Interviewer: The starting design is an antibody Fv against a cysteine-rich CPCC domain-containing protein from the Terrabacteria group.

Target: MTSPTSSTDPSGRQGYSCPSCGYLTLRARAMYEICQVCGWEDTGQGDEDADEYRGGPNRVTLTEARENFRAIGASEERLLGQVRPPKDSEIPDHGR

Starting design: VH: QVQLVQSGAEVKKPGASVKVSCKAFGYTFTIYTIHWVRQAPGQGLEWVGWIYAKSGHTNYAQKFQGRVTMTRDTSISTAYMELSRLRSDDTAVYYCARLVLRSMRDNDGAYWGQGTMVTVSS VL: DIQMTQSPSSVSASVGDRVTIACRASQSVSHDLNWYQQRPGKAPQLLIYAATNLQSGVPSRFSGSGSGTDFTLTINSLQPEDFATYYCQQGFGISYTFGGGTKLEIK

How does it sit?

Designer: The structures and binding effects are all computed, not measured, and may be mistaken. H: and L: mark the binder's heavy and light chains, target residues have no prefix, and numbering is sequential along each chain.

The heavy chain grips the helix around E67 to I72. H:Y52 hydrogen-bonds to N68, while H:K54 and H:D108 form salt bridges with E67 and R70, respectively. H:W50 and L:I94 meet L80, H:M104 reaches the loops at Y23 and P92, and L:F92 rests on P85 and P86.

Interviewer: H:T33 rests on A71, and H:M104 on Y23 and P92. Does H:T33I+H:M104N strengthen the binder's hold?

Designer: No, predicted binding gets much weaker, and no reliable pose emerges. Isoleucine may crowd the helix, or asparagine may be too short and polar to replace methionine.

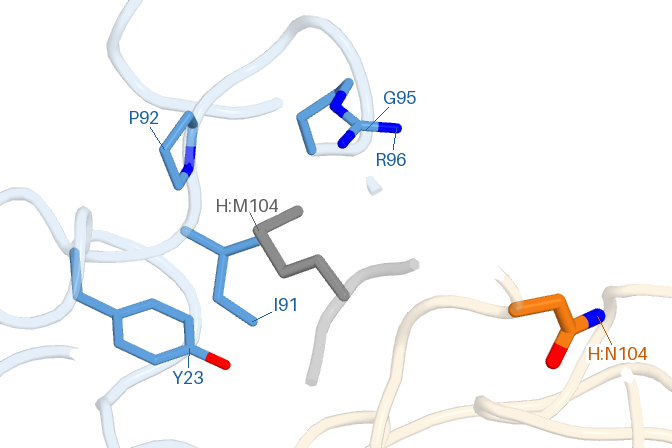
H:M104N overlaid on the earlier pose near Y23 and P92, with the old side chain gray, the new one orange and target residues blue. Throughout, dashed lines are the polar contacts of just the one model drawn; the description keeps to bonds found in a majority of the models.

Interviewer: H:M104D+H:R105A changes that methionine and an arginine with no steady contact. True or false: this mutant and the start bind about equally?

Designer: False; it is predicted to bind far worse. Its placement is uncertain, but a charge probably suits the tyrosine and proline rings poorly. Losing the arginine could also matter.

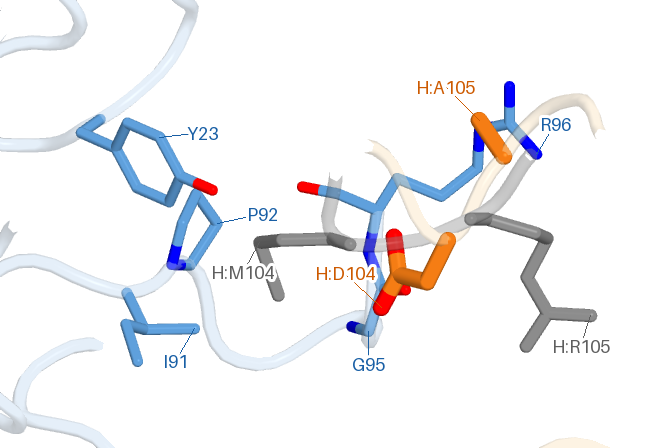
H:M104D+H:R105A overlaid on the earlier pose near Y23, P92 and R96.

Interviewer: H:I31 touches E67, and H:H57 touches E77 and L80. Does binding rise after H:I31K+H:H57T?

Designer: No, predicted binding stays about flat, so the start remains the working design. Lysine only grazes E67 and A71. Threonine gains a hydrogen bond to E77 but gives up L80, possibly an even trade.

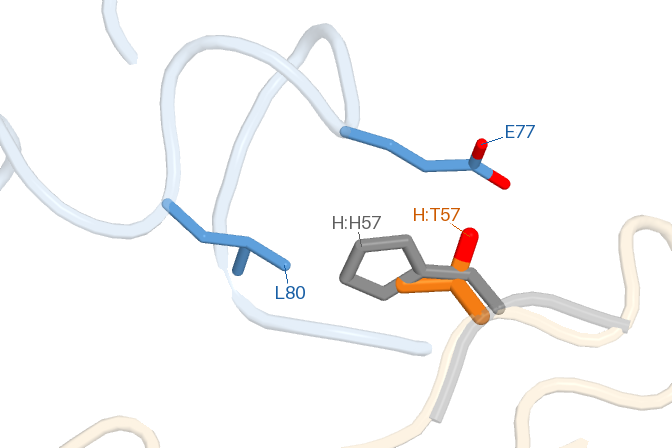
H:H57T beside E77 and L80.

Interviewer: H:H57D+L:S28H replaces the same histidine and a serine that brushes D88. True or false: the binder no longer binds as well?

Designer: True, it is expected to bind far less well. There is no dependable pose, though aspartate could repel E77.

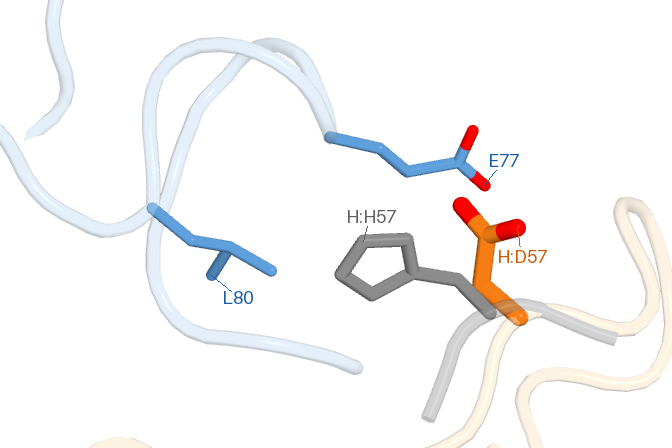
H:H57D beside E77 and L80.

Interviewer: H:T33Y+H:R105S alters the threonine on A71 and the unengaged arginine. Is that a gain or a loss?

Designer: A large predicted loss, with the contacts unresolved. Tyrosine may simply be too bulky so close to the helix.

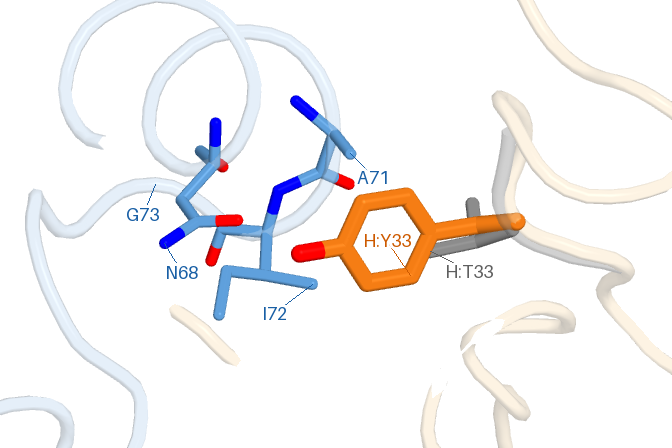
H:T33Y overlaid on the earlier pose near A71 and I72.

Interviewer: H:S55 hydrogen-bonds to E77, and H:L101 lies against R70. Does H:S55N+H:L101M strengthen the hold?

Designer: No, computed binding weakens sharply. Both substitutions are chemically mild, and without a trustworthy pose the cause is unclear.

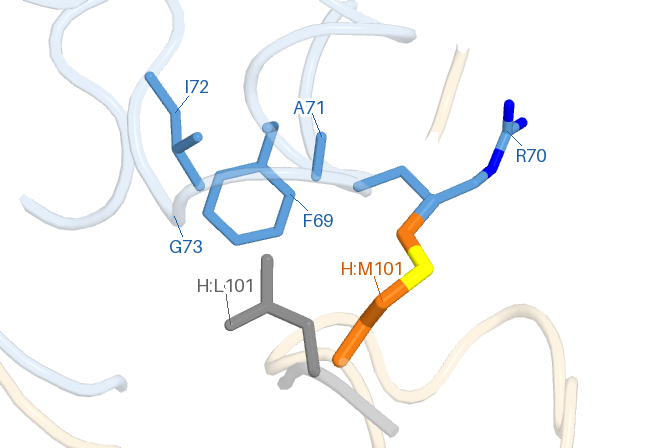
H:L101M beside F69, R70 and A71.

Interviewer: H:I31 contacts E67, while L:D32 skims Y23. Suppose I claim H:I31K+L:D32K binds about as well as the working design. True or false?

Designer: False; it is predicted to bind far better and becomes the working design. The lysines keep much the same contacts. Elsewhere, H:R102 leaves G73 and hydrogen-bonds to the A71 backbone, L:H31 bonds to the G95 backbone, and H:R105 meets H94. Since H:I31K also appears in a neutral pair, the light-chain charge reversal may matter more, but neither is tested alone.

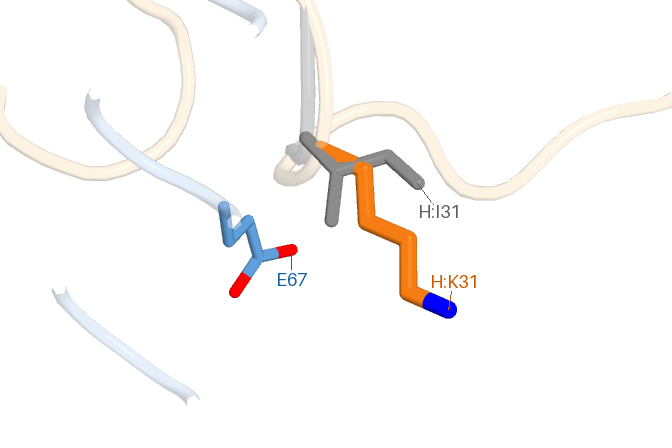
H:I31K beside E67.

Interviewer: H:K31 now touches E67, and H:Y52 covers N68, A71 and I72. True or false: H:K31R+H:Y52N binds less well than the working design?

Designer: True, far less well in the prediction, with no settled pose. Asparagine can hydrogen-bond, but probably cannot cover the helix as an aromatic ring does.

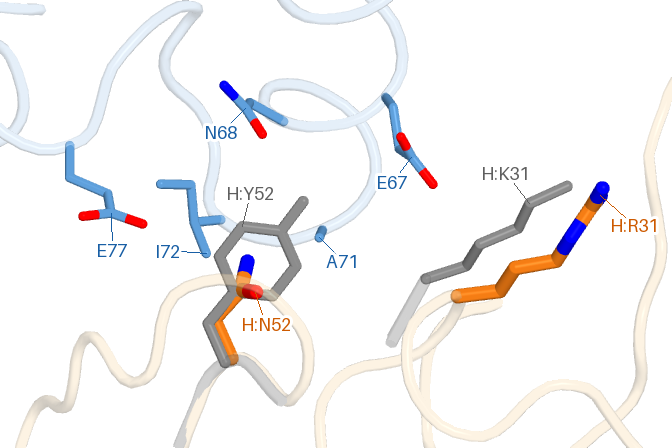
H:K31R+H:Y52N overlaid on the earlier pose near E67, N68 and I72.

Interviewer: H:H57 touches E77 and shares L80 with L:I94. In your view, is H:H57K+L:I94L a gain or a loss?

Designer: A loss, as modelled. Lysine keeps both contacts but makes no salt bridge with E77. Leucine only brushes I72 and L80, and L:H31 loses its bond to G95. The altered branching may loosen the hydrophobic fit.

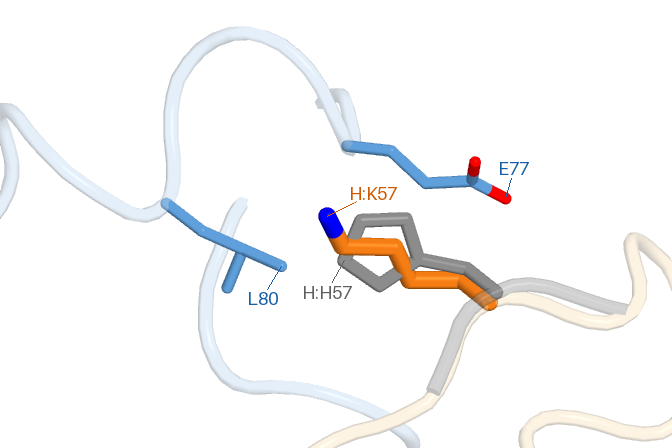
H:H57K beside E77 and L80.

Interviewer: H:Y52 holds the helix at N68, and H:M104 now nestles among G22, Y23, P92 and G95. Does H:Y52T+H:M104S tighten the grip?

Designer: No, predicted binding gets much weaker. The binder cannot be placed reliably, but shrinking both side chains probably removes packing at two separate patches.

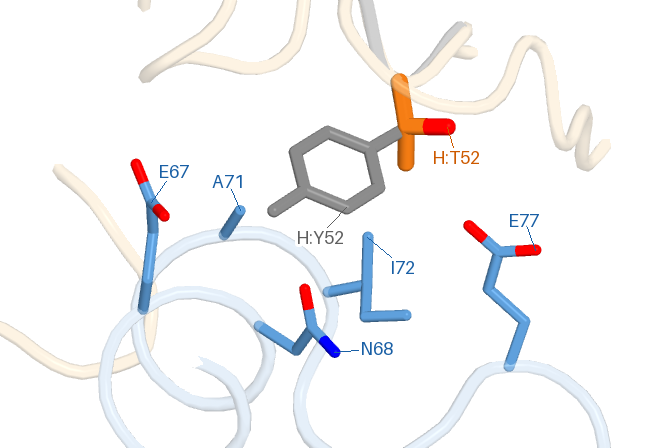
H:Y52T overlaid on the earlier pose near N68, A71 and I72.

Interviewer: H:S103 lies against R70, and H:D106 forms a salt bridge with it. True or false: H:S103D+H:D106R and the working design bind about equally?

Designer: False; the mutant is predicted to bind worse. The new aspartate touches F69 and R70 without replacing the salt bridge, and the new arginine puts positive charge beside R70. H:R102 shifts a backbone bond from A71 to I72, and H:R105 gains one to C21, but H:M104 loses G22 and Y23. Repulsion and lost packing plausibly outweigh the gains.

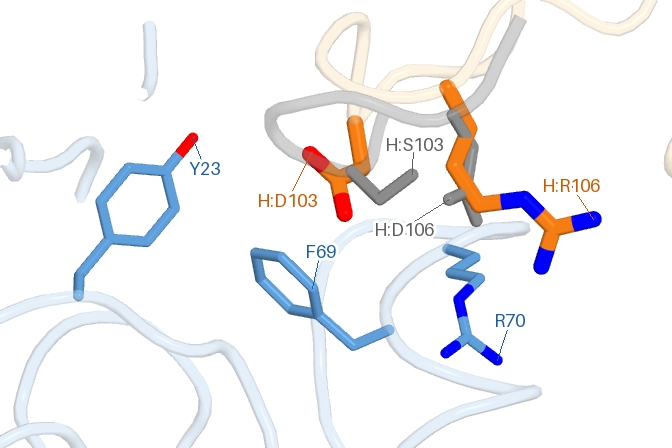
H:S103D+H:D106R beside Y23, F69 and R70.

Interviewer: H:T33 and H:Y52 both meet A71, with the tyrosine also on N68 and I72. Does binding rise after H:T33N+H:Y52R?

Designer: No, it falls steeply in the prediction, leaving no clear pose. Flexible, charged arginine is probably a poor substitute for the ring, and asparagine may fit badly beside it.

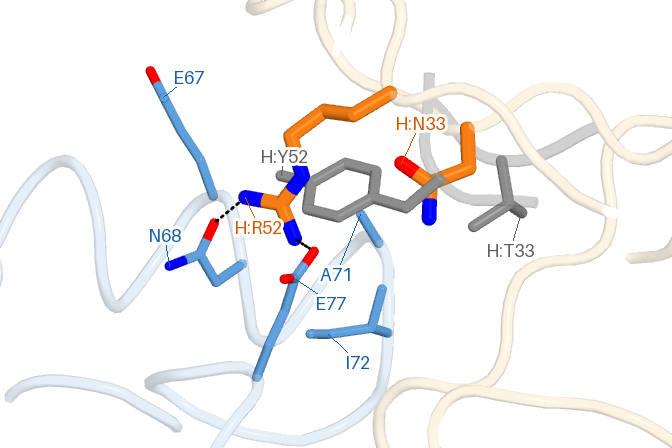
H:T33N+H:Y52R beside N68, A71 and I72.

Interviewer: H:Y52I+L:F92Y changes that tyrosine and the phenylalanine that starts out on P85 and P86. True or false: the binder no longer holds as well?

Designer: True, expected binding is far weaker, and the geometry is uncertain. Hydrophobicity alone may not replace H:Y52, although the added light-chain hydroxyl could contribute.

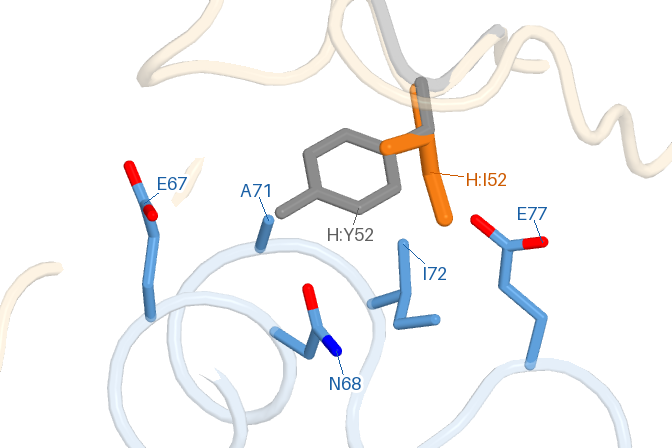
H:Y52I overlaid on the earlier pose near N68, A71 and I72.

Interviewer: H:M104 contacts G22, Y23, P92 and G95, while H:R105 lies along H94 and G95. Is H:M104Y+H:R105P a gain or a loss?

Designer: A large computed loss. Tyrosine keeps only G95, proline has no steady contact, and H:R102 loses its bonds to the R70 and A71 backbone. A bulky ring next to a rigid proline may distort the CDR-H3 loop.

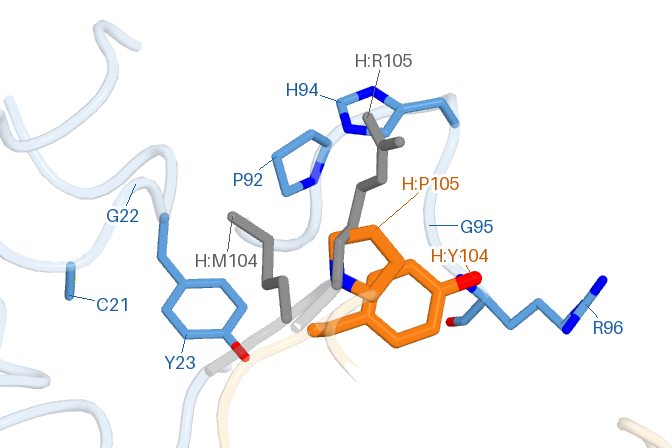
H:M104Y+H:R105P beside Y23, P92, H94 and G95.

Interviewer: H:T33 rests on A71. H:R102 touches I72 and bonds to the backbone of R70 and A71. Does H:T33S+H:R102N strengthen the hold?

Designer: Yes, predicted binding strengthens, and this becomes the working design. Serine hydrogen-bonds to the A71 backbone. Asparagine sits against F69 and R70, keeping the backbone-to-backbone bond with R70 and adding another bond to that backbone. L:S30 now bonds to the P86 backbone, and L:H31 switches from G95 to Y23, though H:H57 loses L80 and H:D106 loses its salt bridge. Smaller polar side chains may let the helix settle closer.

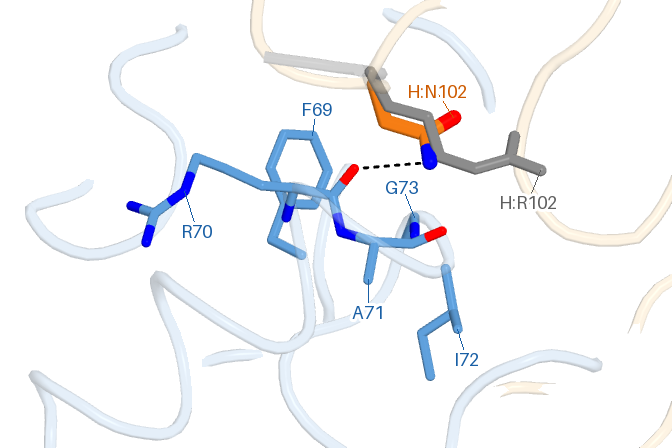
H:R102N beside F69, R70 and A71.

Interviewer: H:H57 now touches only E77, and H:S103 touches R70. True or false: H:H57Y+H:S103G leaves binding about equal?

Designer: False; it is predicted to bind better and is carried forward. Tyrosine spans E77 and L80, glycine lightly brushes Y23, F69 and R70, and H:D106 regains its salt bridge with R70. The larger ring may improve packing, while glycine may let the loop adjust. Either could account for the gain.

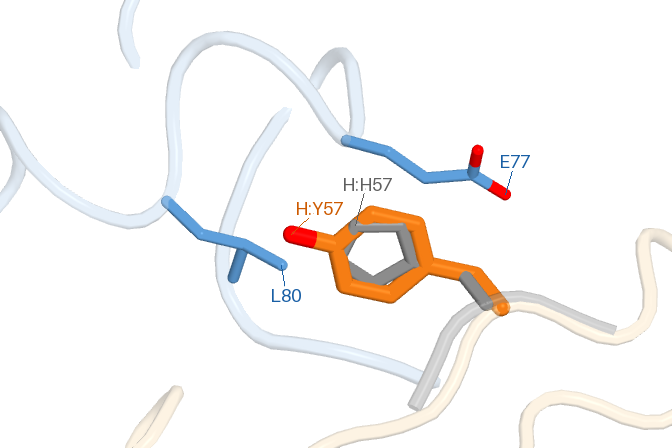
H:H57Y beside E77 and L80.

Interviewer: H:Y32 grazes A71, and H:D108 has its salt bridge with R70. Does binding rise after H:Y32W+H:D108E?

Designer: No, modelled binding falls. Tryptophan still only grazes A71, and glutamate loses the salt bridge, scarcely meeting R70. The acid's length seems to matter as well as its charge.

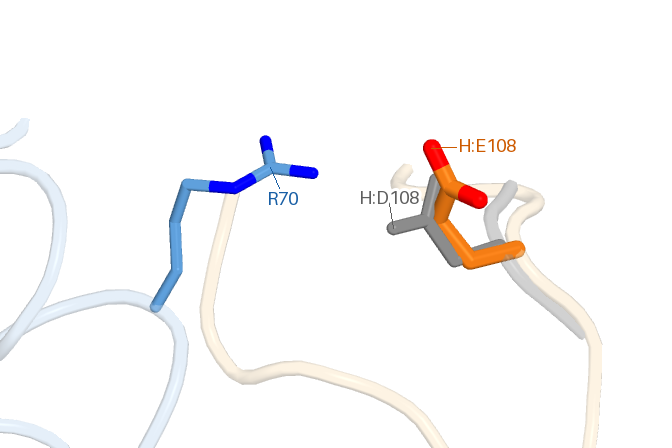
H:D108E beside R70.

Interviewer: Which design comes out best overall?

Designer: The one carrying H:I31K+H:T33S+H:H57Y+H:R102N+H:S103G+L:D32K. It is predicted to bind far better than the start, with a confidently modelled interface.

Its sequence: VH: QVQLVQSGAEVKKPGASVKVSCKAFGYTFTKYSIHWVRQAPGQGLEWVGWIYAKSGYTNYAQKFQGRVTMTRDTSISTAYMELSRLRSDDTAVYYCARLVLNGMRDNDGAYWGQGTMVTVSS VL: DIQMTQSPSSVSASVGDRVTIACRASQSVSHKLNWYQQRPGKAPQLLIYAATNLQSGVPSRFSGSGSGTDFTLTINSLQPEDFATYYCQQGFGISYTFGGGTKLEIK

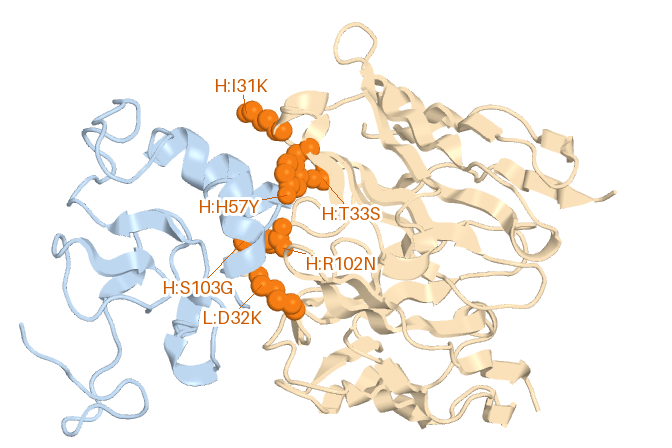
The whole final complex, with the target pale blue, the binder pale orange and side chains that differ from the start as orange spheres.

Interviewer: What does this target want from a binder?

Designer: The substitutions come in pairs, so preferences at single positions are inferences. Along the main helix, the predictions favor small polar side chains that bond to the target's backbone, as H:S33 and H:N102 do, with aromatic H:Y52 covering N68, A71 and I72. They also favor matched charges: lysines near E67, and the short acids H:D106 and H:D108 at R70, with flexible H:G103 nearby.

Around L80, they favor the rings of H:W50 and H:Y57 alongside branched L:I94, with H:S55 bonding to E77. The target's loops suit flexible, nonpolar H:M104 between Y23 and P92, L:F92 against P85, and hydrogen bonds from L:H31 and L:K32 to Y23.

The predictions argue against bulk at H:S33, like charges beside R70 or E77, and proline at H:R105. Above all, they favor keeping H:Y52 and H:M104, since every mutant that replaces either is expected to bind far worse.